Side-chain changes in a minibinder against an Mrr-like domain protein

The target is the restriction system protein Mrr-like N-terminal domain-containing protein from the Parcubacteria group, possibly represented here by a single domain.

Target sequence: MFKSSFPGKWGVEDLIVFSLYLSGKDKKQGLDFEDLTNECFKNFPQVFCLKKYPVWPDTRKLDRPLRDLRRKGLIKNDIKWRFFLTAKGEKIAREASKLLSQKKLFNF

Starting minibinder: SKEDEEEIKRLSKRKKVLKQLVFNNEDFQEAMENGGELSPSAQLAMNQLFELQEIADRIKELKAQQ

Here is the predicted structure of the unmutated complex.
């Protein structure tokens, strides 16, 4: 998870975790599948758009990554299928966020 | 080649500009430091990080051809 300080090198799983973190809704409210897809698309349209129609989100990009993130214990859902970060997921996302603010990109 | 050197110079100049735009973007820096929803300006900075990565990869590729 988050093996680079460059979001373009992050995997789809990383981008989903980070988007849920940035939403501010990862602890209490949660995001259902459609809201989470929208957050991912707003933050990383290059990854979550339909290739033919880039102004539109591609919901298919979340299916397997969400299952894998649940298996890894980084996200969880309630019975209404709203998604939350676990404590583990939040800690990793917070660390990644702080690295981006520390200007590590100047090491290019 | 001379063409490759010209392209590396152009990309390096673009990279410097993008770095300043991202790290001088107060909305982006606030969101990264404290967490929270990205404004449209901060979302632009996030997209500029993707371009920075593409530029870095291209420069690395061109230098490897020398």
């Amino acid at each position: 998870m988050f093996k680079s300080s460059f979001p373009g090198k992050w995997g789809v799983e990383d981008l989903i975790v980070f988007s849920l973190y940035l939403s501010g809704k990862d602890k209490k409210q949660g995001l259902d599948f459609e809201d989470l897809t929208n957050e991912c698309f707003k933050n990383f349209p290059q990854v979550f758009c339909l290739k033919k129609y880039p102004v539109w989100p591609d919901t298919r990009k979340l299916d397997r990554p969400l299952r894998d993130l649940r298996r890894k214990g980084l996200i969880k859902n309630d019975i209404k299928w709203r998604f939350f970060l676990t404590a583990k997921g939040e800690k990793i996302a917070r660390e990644a966020s702080k690295l981006l603010s520390q200007k590590k990109l100047f090491n290019f | 080649s001379k063409e490759d050197e010209e392209e590396i110079k152009r990309l390096s100049k673009r990279k410097k500009v993008l770095k300043q735009l991202v790290f001088n973007n107060e909305d982006f820096q606030e969101a990264m430091e404290n967490g929270g929803e990205l404004s449209p300006s901060a979302q632009l900075a996030m997209n500029q990080l993707f371009e920075l990565q593409e530029i870095a990869d291209r420069i690395k590729e061109l230098k490897a051809q020398q």

All structures and effects on binding are computed rather than measured, and they may be mistaken.

1. With Q53M, the design is expected to be a much weaker binder than its parent, the starting sequence. Q53 sits in the binder's third helix and rests against the target's F6 and K9. Methionine has a similar reach but lacks the polar amide, which may suit the surroundings of a lysine better. The variant has no reliably placed complex and is set aside.

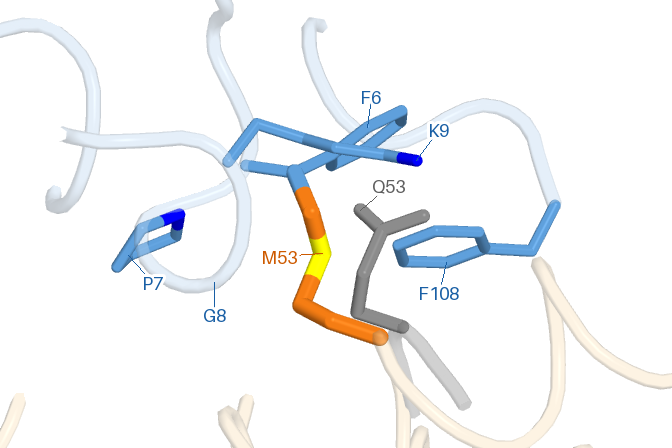
Q53M beside target F6, K9 and F108, with the old side chain in gray, the new one in orange and the target's residues in blue. Throughout, dashed lines are the polar contacts of just the one model drawn; the description keeps to bonds found in a majority of the models.

2. Q53V is also expected to give a much weaker binder, again with an uncertain position on the target. Valine is short, branched near the backbone and less favorable in a helix than glutamine, so it may struggle to reach target F6 and K9. Because the longer methionine fails too, the loss of polarity is the more economical explanation.

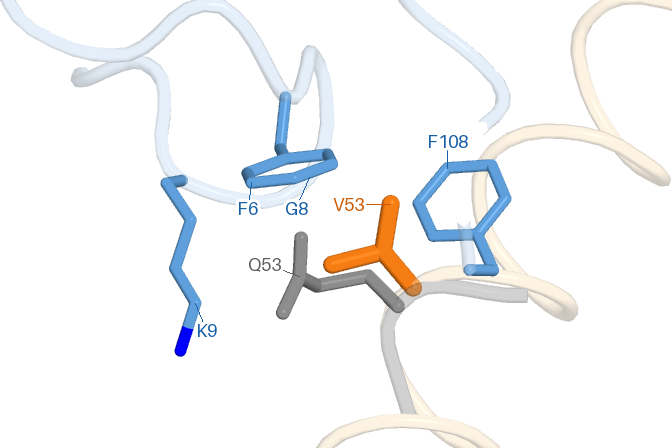
Q53V with target F6, G8, K9 and F108.

3. The Q43V variant is expected to be a far weaker binder. The binder's Q43, also in the third helix, only grazes the target's K42 and N43, yet with valine in its place no dependable binding arrangement emerges. Such slight contact does not explain so large an effect, although a nonpolar side chain has little to offer a lysine and an asparagine.

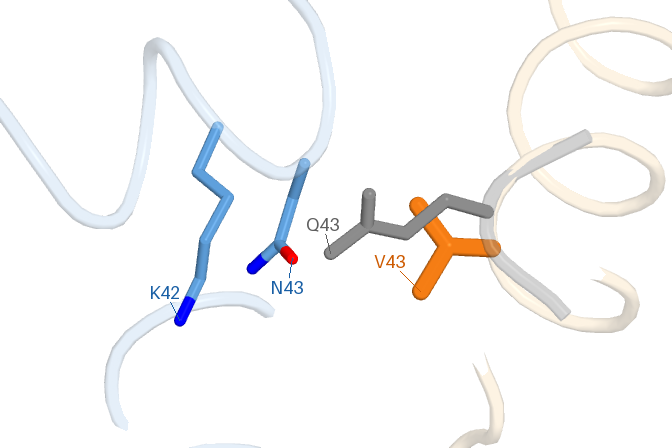
Q43V near target K42 and N43.

4. Q43L likewise yields what is expected to be a much weaker binder. Leucine is longer than valine and well suited to a helix, but the complex is still poorly defined. Low helix propensity is therefore unlikely to be the common cause. Neither replacement can form side-chain hydrogen bonds with the polar patch at target K42 and N43.

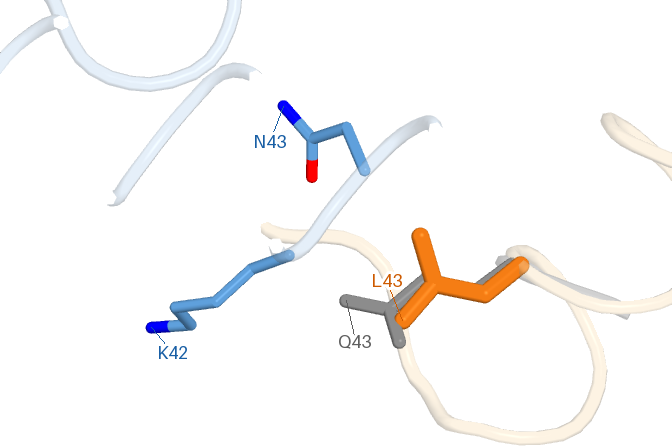
Q43L near target K42 and N43.

5. Carrying M32Y, the design is expected to be a far weaker binder. In the parent, M32 of the binder's second helix nestles among target F18, L100 and S101, while its backbone hydrogen-bonds to target S97. Methionine can bend to fit such a largely nonpolar site. The rigid ring and hydroxyl of tyrosine are plausibly harder to accommodate, and the variant cannot be placed with confidence.

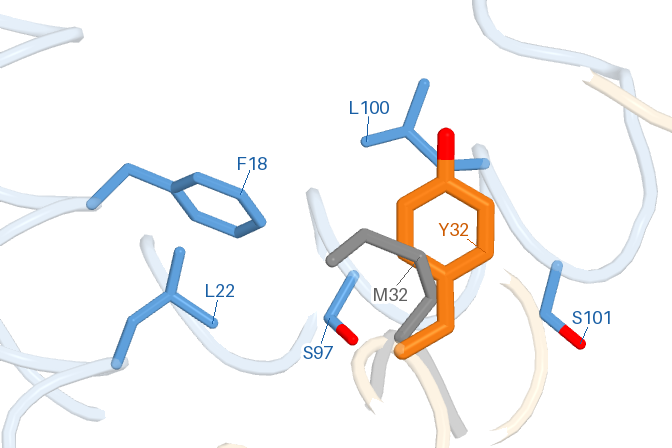
M32Y among target F18, L22, S97, L100 and S101.

6. L49H is expected to make the design a much weaker binder. L49, in the binder's third helix, lies against target P7 and L105, bridging nonpolar residues from opposite ends of the target chain. Histidine puts a flat, polar ring in this setting, where its nitrogens probably lack good partners. No trustworthy complex results, and leucine stays.

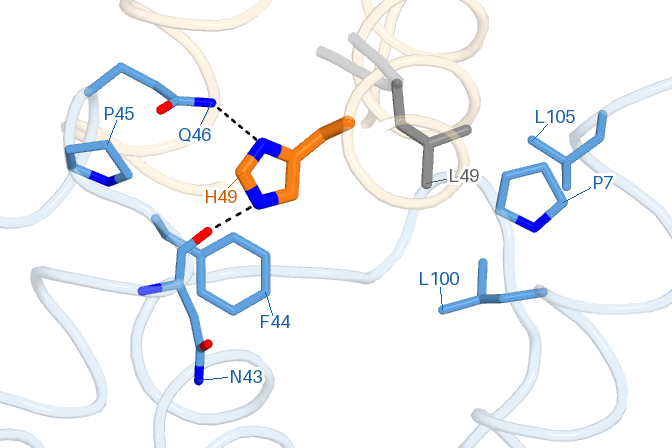
L49H with target P7, F44, L100 and L105.

7. The change Q43N is expected to produce a much weaker binder, once more without a settled position on the target. Asparagine keeps the amide of the binder's Q43 but is one carbon shorter and less at home in a helix. Polarity alone thus seems insufficient here. Taken with valine and leucine, the result suggests that a polar group must also extend far enough toward target K42 and N43.

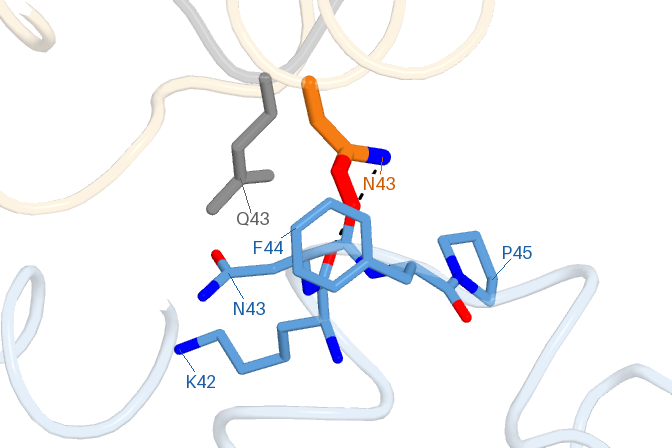
Q43N on the binder, near target K42, N43, F44 and P45.

8. For F50K, the expectation is a far weaker binder. The ring of F50, in the binder's third helix, covers target P7, G8, F44 and Q46. Lysine replaces that broad face with a narrow chain ending in a charge, which would probably be costly to bury against proline and phenylalanine. The variant's placement is unreliable, so the starting design remains the parent.

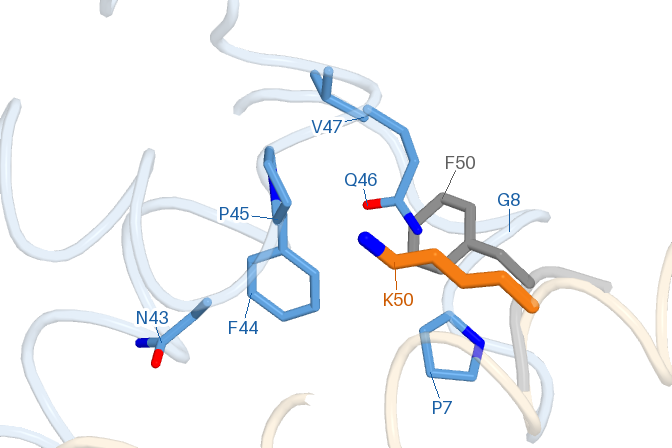
F50K, with the variant laid onto the earlier design's pose, near target P7, G8, F44 and Q46.

9. Q43R is expected to be a stronger binder than the parent. Where glutamine only brushed the target, the binder's R43 lies along target K42 and hydrogen-bonds to target N43. Arginine offers both length and a polar tip, a combination missing from valine, leucine and asparagine, and this apparently outweighs bringing its positive charge close to that of K42. Elsewhere, the binder's L49 gains contact with target F106. The variant becomes the new parent.

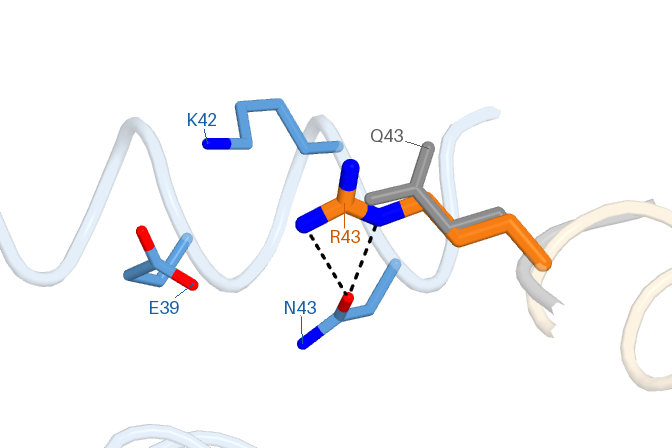
Q43R with target E39, K42 and N43.

10. Adding N47S gives a design that is expected to be a stronger binder still. Position 47, in the binder's third helix, is peripheral: asparagine skims target N43 and P45, and serine skims target Q46. The more telling difference is about one helical turn away, where the binder's R43 now forms a salt bridge with target E39. The smaller side chain may let the arginine or its helix settle differently, although serine's own contacts do not show this. N47S is carried forward with Q43R.

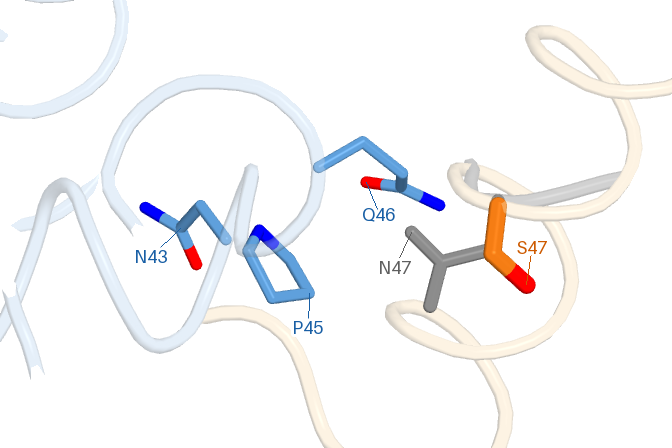
N47S near target N43, P45 and Q46.

11. With F50L, the design is expected to be a weaker binder. In the current parent, the binder's F50 spans target P7, G8, F44, Q46 and V47, whereas leucine retains only P7 and F44. A salt bridge between binder E33 and target K98 also disappears. Leucine preserves a defined complex where lysine did not, suggesting that nonpolar character meets part of the need and the breadth of the ring supplies the rest. Phenylalanine is retained.

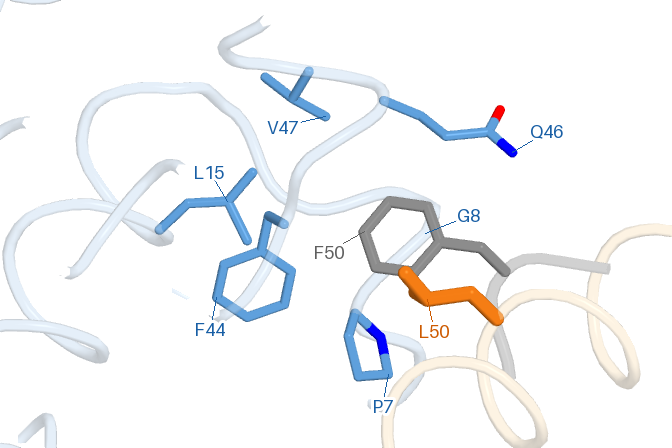
F50L with target P7, G8, F44, Q46 and V47.

12. The K19W+M32F variant is expected to be a much weaker binder. In the parent, K19 of the binder's first helix lies against target F106 and F108 and hydrogen-bonds to their backbone, while M32 occupies its site at target F18, L100 and S101. Tryptophan removes the flexible ammonium donor, and phenylalanine introduces a stiff ring where tyrosine has already fared badly. Either could account for the lack of a credible complex, but their effects cannot be separated. Neither change is kept.

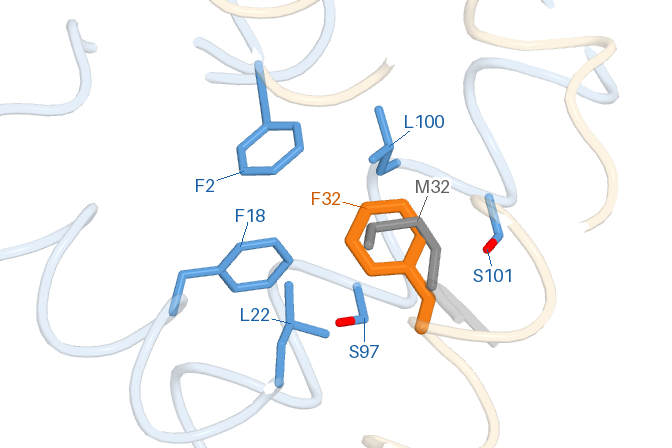
M32F among target F18, L22, S97, L100 and S101.

13. F23E is expected to be about as strong a binder as the parent. F23, in the binder's first helix, touches target K103 and F106 near the end of the target chain. Glutamate keeps the contact with K103 but gives up F106, and the binder's K19 no longer leans on target F108. That these losses cost so little suggests the aromatic ring is dispensable here. With no clear gain, the parent is unchanged.

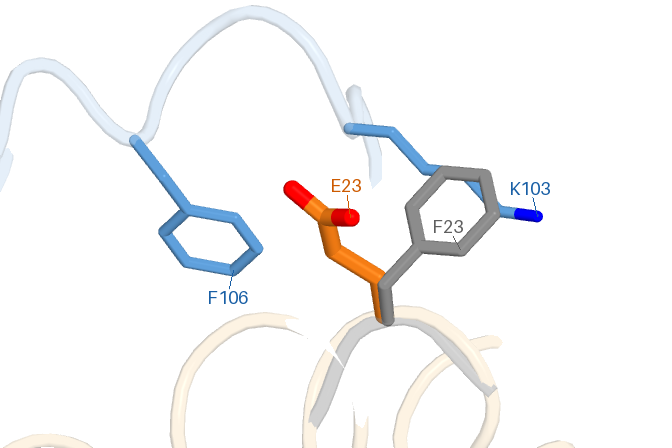
F23E beside target K103 and F106.

14. Q53M, now made in the parent carrying Q43R+N47S, is again expected to give a far weaker binder. This time the complex is defined well enough to compare contacts. The binder's glutamine lies against target G8 and K9, while methionine meets target F6 and F108 instead. Aromatic neighbors would ordinarily suit methionine, but they apparently do not compensate for leaving G8 and K9. This agrees with both earlier nonpolar replacements, and Q53 stays.

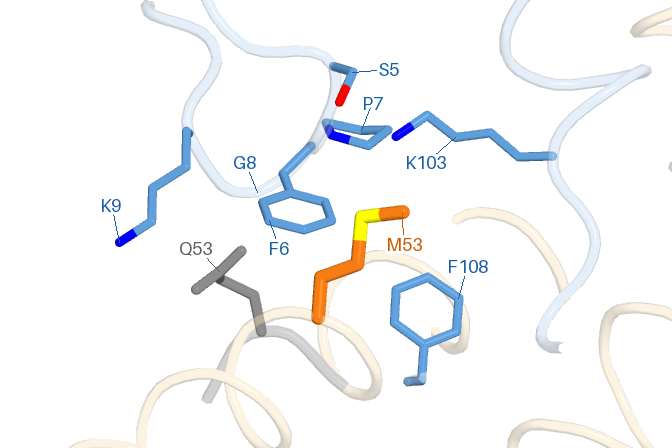
Q53M with target F6, G8, K9 and F108.

15. Together, F23E+G36S are expected to make a stronger binder. The binder's position 23 trades phenylalanine's contacts with target K103 and F106 for a glutamate that rests on target L105 and hydrogen-bonds to its backbone. Position 36, in a binder loop, only grazes target L22 as either glycine or serine. Since F23E alone made little difference, the gain seems to need G36S, by itself or in combination. Serine might restrain the loop, but its contacts offer no explanation. Both changes enter the parent.

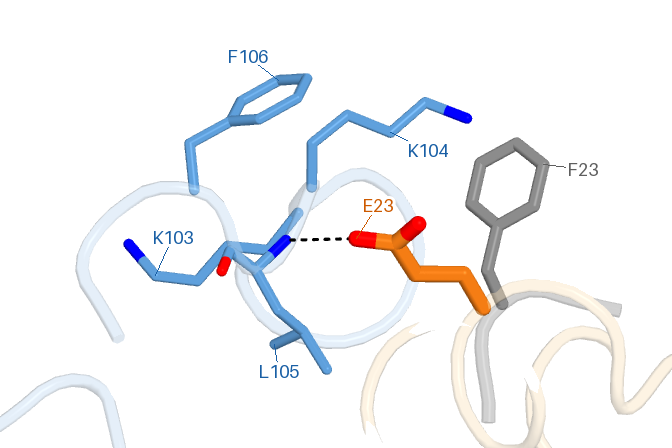
F23E with target K103, K104, L105 and F106.

16. M32S is expected to leave the design a much weaker binder. In this parent, the binder's M32 reaches target F18, L22, L100 and S101, with its backbone still bonded to target S97. Serine could in principle keep that backbone bond, but it is too small and polar to fill the site, and no convincing complex forms. Alongside tyrosine, this suggests that the site needs nonpolar bulk in an adaptable shape. The change is discarded.

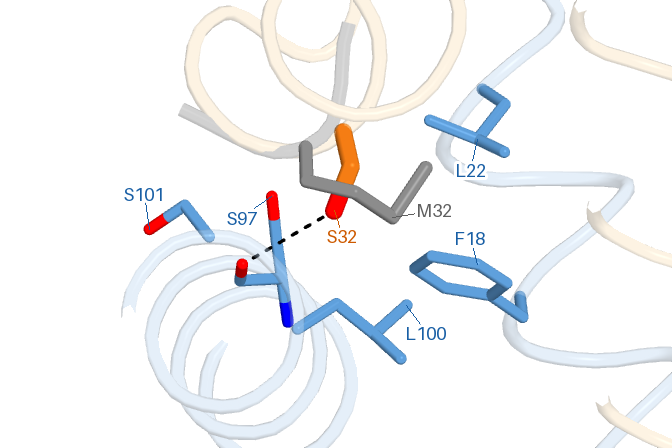
M32S among target F18, L22, S97, L100 and S101.

The best design overall is variant 15, which differs from the start by F23E+G36S+Q43R+N47S. It is expected to be a much stronger binder than the starting design, and its interface is predicted with confidence.

Final minibinder: SKEDEEEIKRLSKRKKVLKQLVENNEDFQEAMENGSELSPSARLAMSQLFELQEIADRIKELKAQQ

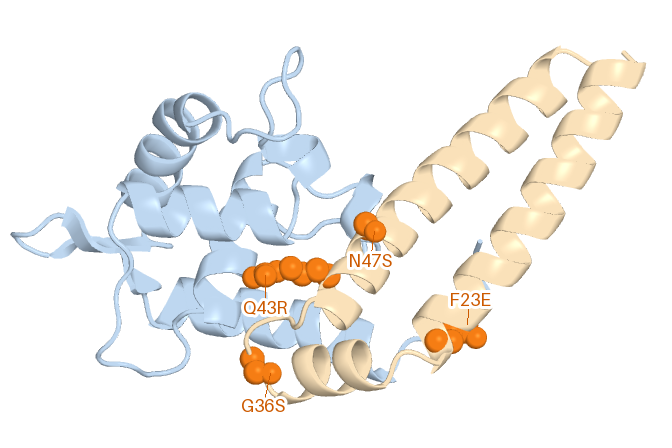
The whole final complex, with the target in pale blue, the binder in pale orange and the side chains that differ from the start as orange spheres.

Against this target, the predictions favor close-fitting nonpolar side chains at binder positions 32, 49 and 50. Flexible methionine at 32 suits the site formed by target F18, L22, L100 and S101. Leucine at 49 suits target P7 and L105, and a broad phenylalanine ring at 50 covers target P7, G8, F44 and Q46. The binder's M46 and L38 extend this surface, and E37 makes a backbone hydrogen bond with target L22, although none of these is varied.

Beside that surface, the predictions favor long polar side chains: glutamine at binder position 53, next to target G8 and K9, and arginine at 43, reaching target E39, K42 and N43. Target L105 and F108 are held mainly by the binder's first helix, where K19 and E23 hydrogen-bond to the backbone of L105. Serine is favored at the peripheral position 47 and, at least in company with E23, at 36.

The changes to avoid, on these predictions, are tyrosine or serine at binder position 32, histidine at 49, a charged or smaller side chain at 50, nonpolar replacements at 53, and nonpolar or shortened side chains at 43. None of the hydrophobic replacements tried improves predicted binding, and the modelled gains all come with polar residues around a preserved nonpolar core.